# Nanobody edits at the surface of an AIG2-like protein

The target is a gamma-glutamylcyclotransferase AIG2-like domain-containing protein.

Target sequence: MSSSGARHELLFSYGTLQLERVQLESFGRLLEGEEDAMPGFRRTMVEITDPEVLRKSGERFHPIVAPSGDPADEVAGKVFQVTAAELAAADLYEVADYKRVAVRLKSGKQAWVYIRA

Starting nanobody: QVQLQESGGGSVQAGGSLKLSCAASGRGFSLYTVGWFRQAPGQDREFVATIASTGYIRYADSVKGRFTISRDNAKNTGYLQMNSLKPEDTAVYYCAAERPLFQREYLDLYYWGQGTQVTVSS

Predicted complex (target, then binder):
Amino acid sequence: MSSSGARHELLFSYGTLQLERVQLESFGRLLEGEEDAMPGFRRTMVEITDPEVLRKSGERFHPIVAPSGDPADEVAGKVFQVTAAELAAADLYEVADYKRVAVRLKSGKQAWVYIRA
Amino acid sequence: QVQLQESGGGSVQAGGSLKLSCAASGRGFSLYTVGWFRQAPGQDREFVATIASTGYIRYADSVKGRFTISRDNAKNTGYLQMNSLKPEDTAVYYCAAERPLFQREYLDLYYWGQGTQVTVSS
């Protein structure tokens, strides 16, 4: 059964969903995706205050993706086809730390993205 | 958050078997990827196996065919069946759990148990 033959939602990821391992762990399947970018966002460095993350990473600062206020900025990533049911399931994982918002990608596609809440 | 407690460690002769258990407390165990790592003295912690909430399983090459990871979400428990044990498997075995964090830019933020000793004598 092909997952690509049904109606789909578009989910943009600038993060670890781009890795096949994460796709399999989170969705139970490999996702169909293509390269794109999210305008108006920028990676910035944020001081890490969680002692466990500091211990594991060894870094005091990690990049985060946040709105920049400058439409010329962009963050590269991939846009994936997922089902509405898969998006609903993903919301259960992300709602505490991330919110899902709609964005227009550089390609002109309308997609969902999880950004830090 | 989740708290993890391992059990089932001990001493066996080479060729023997042990089954490790990882009891979890806290909310949301069924959403976590559960795994096992091990650490021998003077060595870095080494990946052994993981099982995701979707059922996706990974093994380290050194244990494929000998170890089987499983989970029982009704009991909030993960398991590692270790067969055909070798002296090289001697280590402290740690249960680990993480949520799938697919929009974060950093990975592998595990909650860890306290560890259980496995000793395999020749």

Numbering is sequential along each chain and follows no antibody scheme. Every structure and effect reported here comes from computational prediction, and none is measured.

The starting binder uses CDR2 to cover the target helix bearing Arg21, Leu24 and Glu25. In CDR3, binder Phe102 and Arg104 form backbone hydrogen bonds with target Thr16, while binder Arg104, Glu105 and Asp108 form salt bridges with target Asp97, Arg43 and Arg21, respectively. Each mutant is made from and compared with the incumbent, the best design so far.

## 1. Q103E

Q103E in CDR3 is predicted to be neutral. Glutamate keeps the hydrogen bond to target Ser13 but trades contacts with Phe12, Tyr98 and Tyr114 for hydrogen bonds to the backbone of Tyr14, Gly15 and Thr16. Gains and losses may balance, and the incumbent stays.

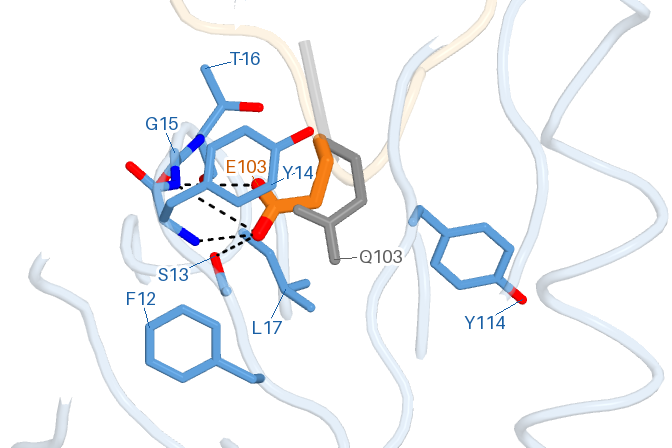
Q103E beside target Phe12 through Leu17 and Tyr114, with the old side chain gray, the new one orange and target residues blue. Dashes in these pictures mark polar contacts in a single prediction; the text counts only contacts that most of the models share.

## 2. Y111L

Y111L leaves predicted affinity about level and is not kept. Neither tyrosine nor leucine at this CDR3 position holds a steady contact with the target, which probably explains the indifference.

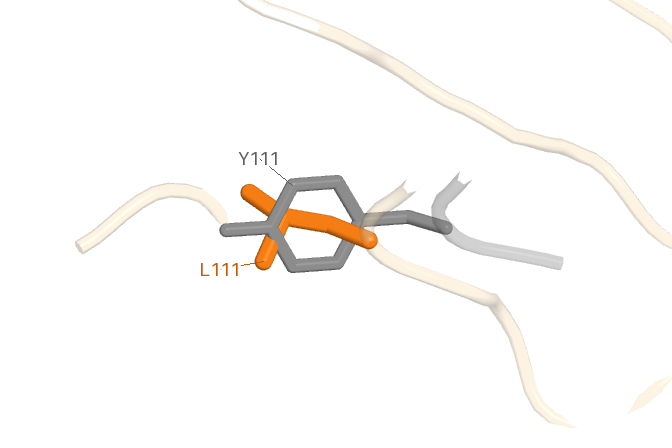
Y111L, with no target residue near enough to draw.

## 3. T54H and L101S

With T54H and L101S, predicted affinity falls. In CDR2, binder Thr54 hydrogen-bonds to the backbone of target Leu24 and Glu25 and lies against Glu25 through Gly28, whereas histidine reaches only Ser26. New hydrogen bonds join binder Ser101 to target Glu94 and binder Tyr106 to target His62. The lost CDR2 fit may outweigh these, though the edits are not separated.

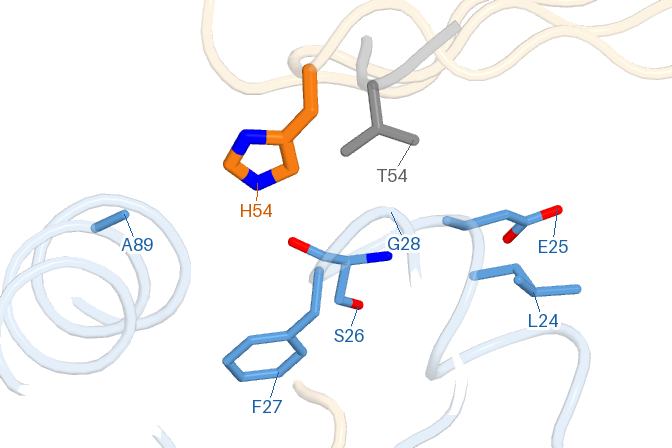
T54H beside target Leu24 through Gly28.

## 4. Y56F

Y56F in CDR2 is predicted to be tolerated. Without its hydroxyl, the ring still rests on target Leu24 but loses Glu25, a contact that appears to matter little. The incumbent is unchanged.

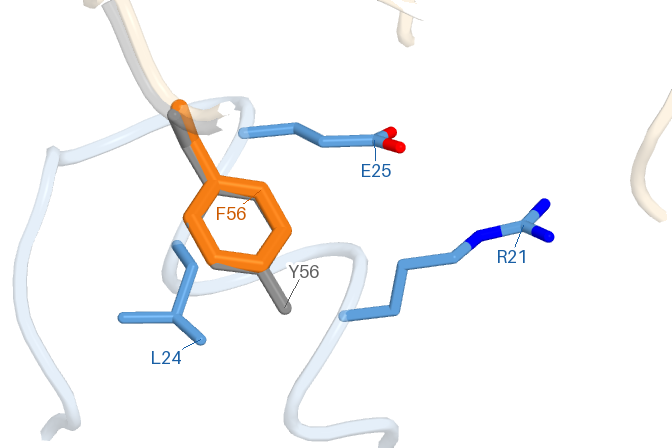
Y56F near target Arg21, Leu24 and Glu25.

## 5. E98D and Y110E

The CDR3 pair E98D and Y110E comes out behind in the prediction. Shortening binder Glu98 removes a like-charge approach to target Glu25, and Glu110, like the tyrosine it replaces, only grazes target Lys56. Binder Asp108 also loses its salt bridge with target Arg21, although that alone may not account for the decline.

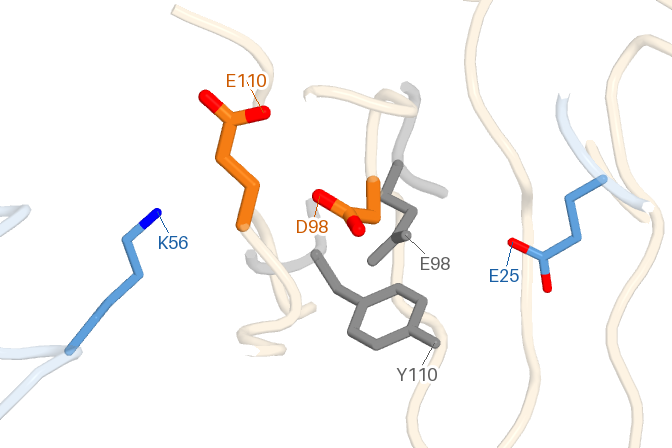
E98D and Y110E with target Glu25 and Lys56.

## 6. P100L and E105T

Together, P100L and E105T are predicted to be damaging. Binder position 100 shifts from target Tyr93 to Glu25, and binder Arg99 picks up target Val95. Thr105 keeps target Tyr14 and hydrogen-bonds to the Pro63 backbone, but cannot supply glutamate's salt bridge with Arg43. Losing that charge pair is one possible cause.

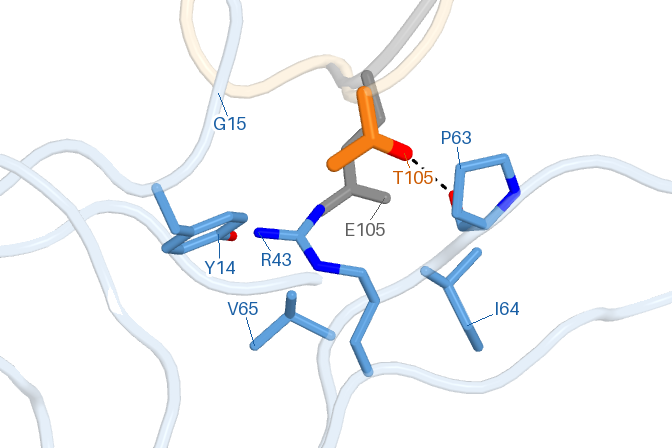
E105T near target Tyr14, Arg43 and Pro63.

## 7. R99I

R99I makes little difference to predicted affinity and is set aside. Binder Arg99 donates a hydrogen bond to the backbone of target Tyr93, while isoleucine finds no lasting partner. That bond seems dispensable here.

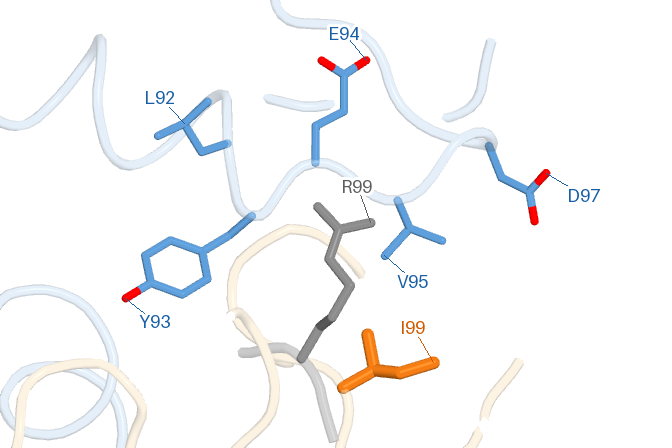
R99I near target Leu92 through Val95 and Asp97.

## 8. T54S and P100I

The mutant with T54S and P100I is predicted to be neutral. Binder Ser54 preserves the hydrogen bonds to the backbone of target Leu24 and Glu25 while giving up threonine's packing. Binder Ile100 meets target Val22 instead of Tyr93. A small polar residue may suffice at 54, but neither edit is adopted.

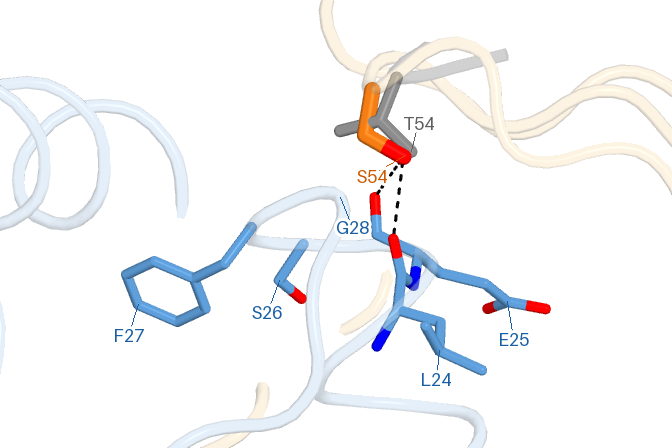
T54S beside target Leu24 through Gly28.

## 9. L107Q

L107Q in CDR3 is predicted to be tolerated. Glutamine gives up leucine's contact with target Thr16, and the salt bridge from binder Asp108 to target Arg21 disappears. The contacts do not explain why these losses cost so little. The incumbent stands.

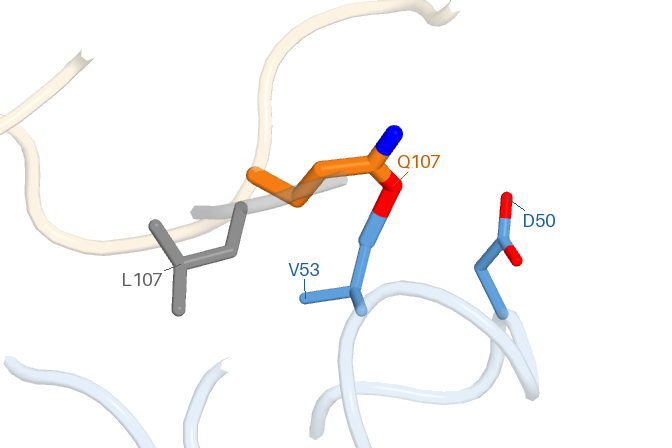
L107Q near target Asp50 and Val53, with the old binder superimposed on the new pose.

## 10. T54H and Y106I

Combining T54H with Y106I is predicted to be deleterious. The edits replace binder Thr54 at the target's Leu24 helix and binder Tyr106 against target His62, but the new pose is too uncertain to interpret. Both mutants containing His54 fall behind, hinting at a poor fit for its ring, though neither tests it alone.

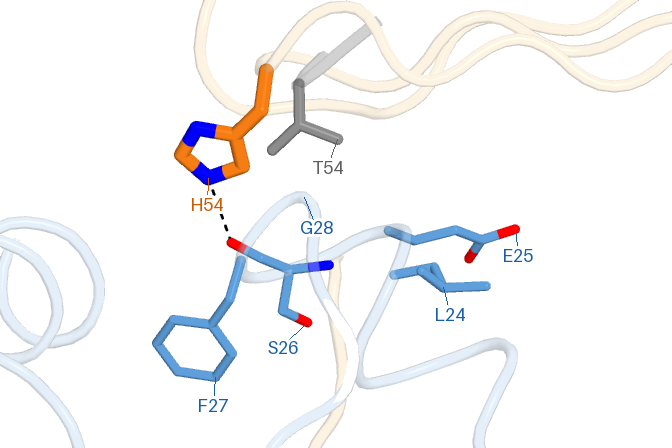
T54H with target Leu24 through Gly28.

## 11. L31F and L107K

Predicted affinity falls with L31F and L107K. In CDR1, the larger Phe31 adds target Leu92 to the existing Tyr93 contact. Binder Lys107 loses target Thr16, but so does the tolerated glutamine. Lysine's positive charge may suit the region near target Arg21 poorly, yet the ring at 31 could also contribute.

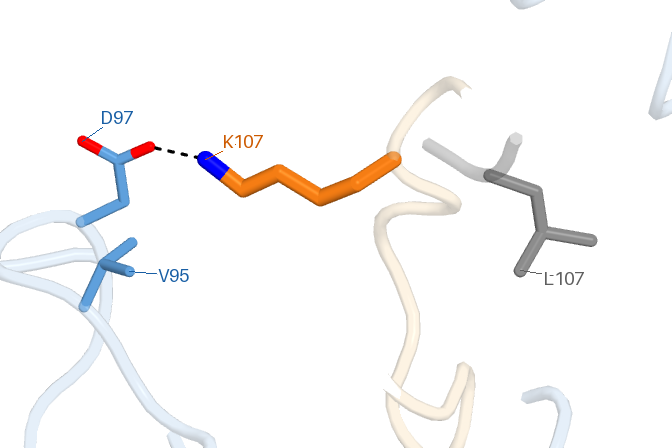
L107K near target Val95 and Asp97, with the old binder overlaid on the new pose.

## 12. L31Y and Y106W

L31Y with Y106W finishes level in the prediction. Binder Tyr31 covers target Leu92 and Tyr93, and binder Trp106 extends from target His62 to Ile64. The added aromatic surface brings no evident benefit, so the starting design remains the incumbent.

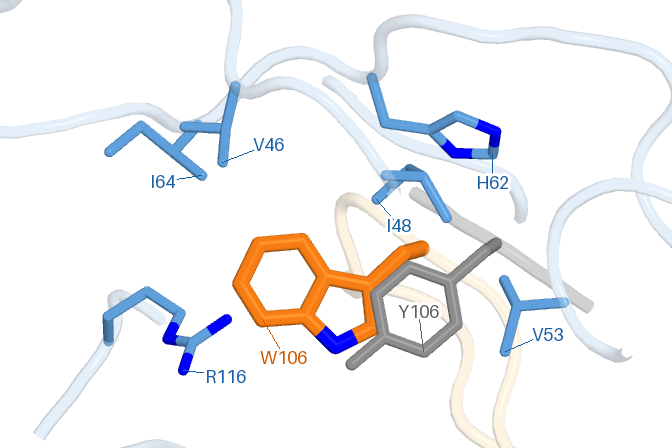
Y106W near target His62 and Ile64, with the old binder aligned to the new pose.

## 13. L101H and R104Y

L101H with R104Y comes out ahead in the prediction. Binder Leu101 only brushes the target, whereas His101 hydrogen-bonds through its backbone to target Thr16. Binder Tyr104 retains the backbone pairing with Thr16 and the packing on target Tyr98, while giving up the Asp97 salt bridge. The pair may seat CDR3 better, though neither edit can be credited alone. Both enter the incumbent.

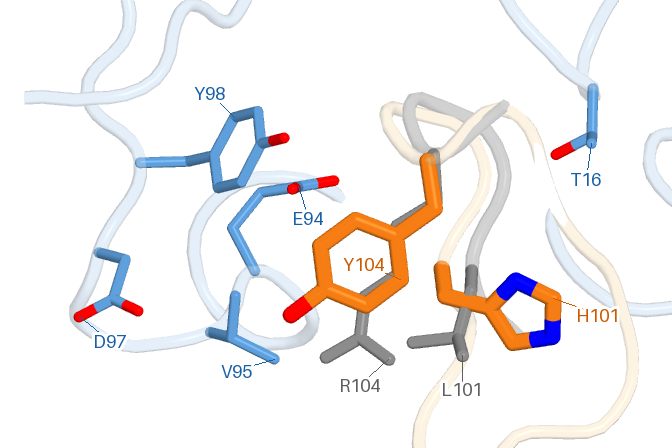
L101H and R104Y near target Thr16, Glu94, Asp97 and Tyr98.

## 14. Q103E

On the new incumbent, Q103E is predicted to be beneficial. Binder Gln103 now only rests against target Tyr98 and Tyr114, without its earlier hydrogen bonds. Glutamate bonds to target Ser13 and the backbone of Tyr14 and Gly15, where amide groups can suit a carboxylate. Binder Phe102 also gains target Val22, and binder Leu107 gains target Arg21.

Unlike in mutant 1, glutamate has no glutamine hydrogen bonds to replace, which may explain the different result. The edit is carried forward.

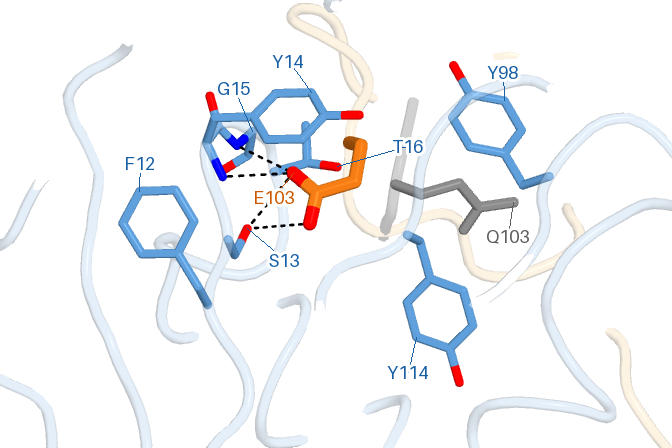
Q103E among target Phe12 through Thr16, Tyr98 and Tyr114.

## 15. T54N and P100I

Predicted affinity rises with T54N and P100I, and both are kept. Binder Asn54 packs less widely than threonine but maintains the hydrogen bonds to the backbone of target Leu24 and Glu25. Binder Ile100 spreads from target Tyr93 onto Glu25 and Ser26. Elsewhere, binder Glu98 forms a salt bridge with target Arg21 and binder Leu107 reaches target Val22, while binder Leu31 loses target Leu92.

P100I also appears in neutral mutant 8, so the gain may depend on Asn54 or the altered CDR3.

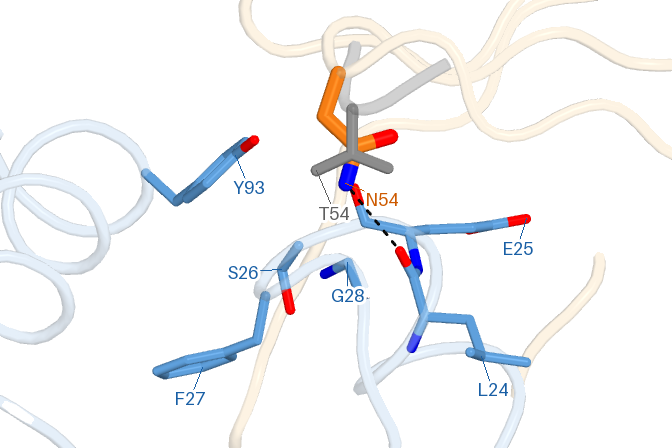
T54N with target Leu24 through Gly28 and Tyr93.

## 16. R58S and Y104F

R58S with Y104F is predicted to be damaging. In CDR2, Ser58 removes both a like-charge approach to target Arg21 and the packing against it. Binder Phe104 keeps tyrosine's contacts with target Thr16 and Tyr98. Binder Tyr110 gains a hydrogen bond to target Arg21, but binder Leu31 and Ile100 lose target Tyr93 and Ser26, respectively. Reduced packing may be responsible, and the incumbent stays.

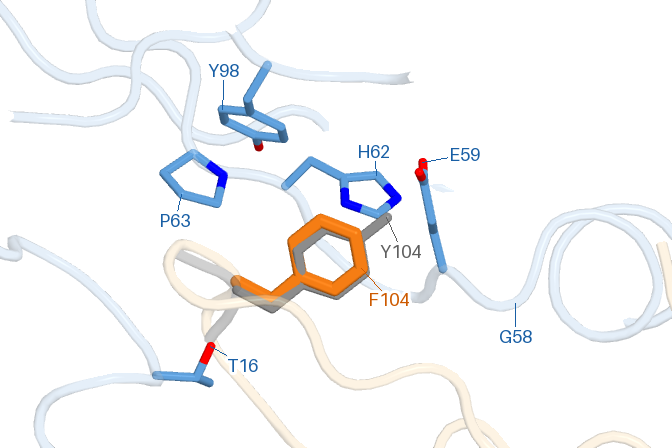
Y104F near target Thr16, His62, Pro63 and Tyr98.

## The final design

Mutant 15 is the best overall, carrying T54N, P100I, L101H, Q103E and R104Y. It comes out far ahead of the start in the prediction, with a confidently modelled interface.

Final nanobody: QVQLQESGGGSVQAGGSLKLSCAASGRGFSLYTVGWFRQAPGQDREFVATIASNGYIRYADSVKGRFTISRDNAKNTGYLQMNSLKPEDTAVYYCAAERIHFEYEYLDLYYWGQGTQVTVSS

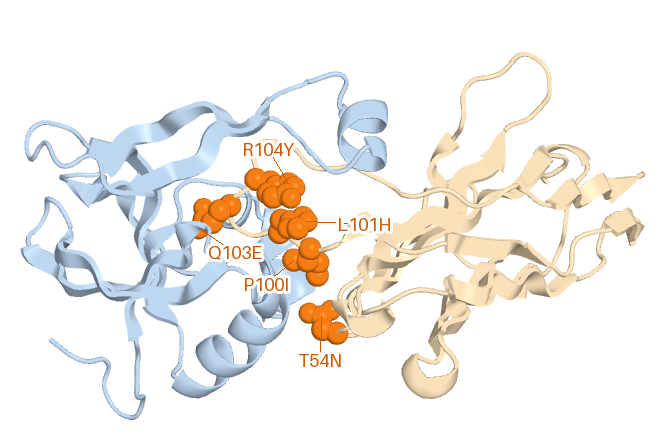
The final complex, with the target pale blue, the binder pale orange and changed side chains as orange spheres.

## What the target wants

The predictions favor a CDR3 whose backbone hydrogen-bonds to target Thr16 and Leu17 through binder positions 101, 102 and 104. Binder Phe102, never varied, supplies a broadly packed ring among target Leu17, Val22, Phe27, Tyr93 and Tyr114. Around it, they favor glutamate at 103 facing target Ser13 through Gly15, in a loop that also carries His101 and Tyr104.

At the target's Glu25 helix, the preferred combination is a compact hydrogen-bonding residue at binder 54, asparagine in the best design, with hydrophobic isoleucine at 100. Acidic binder residues 98 and 108 pair with target Arg21.

The predictions discourage His54 and, more tentatively, Lys107, Thr105, Ser58 and the Asp98 and Glu110 pair, all tested only in double mutants. Larger rings at binder 31 and 106 show no advantage. An edit that is neutral in one background can be worth retesting once its neighbours change.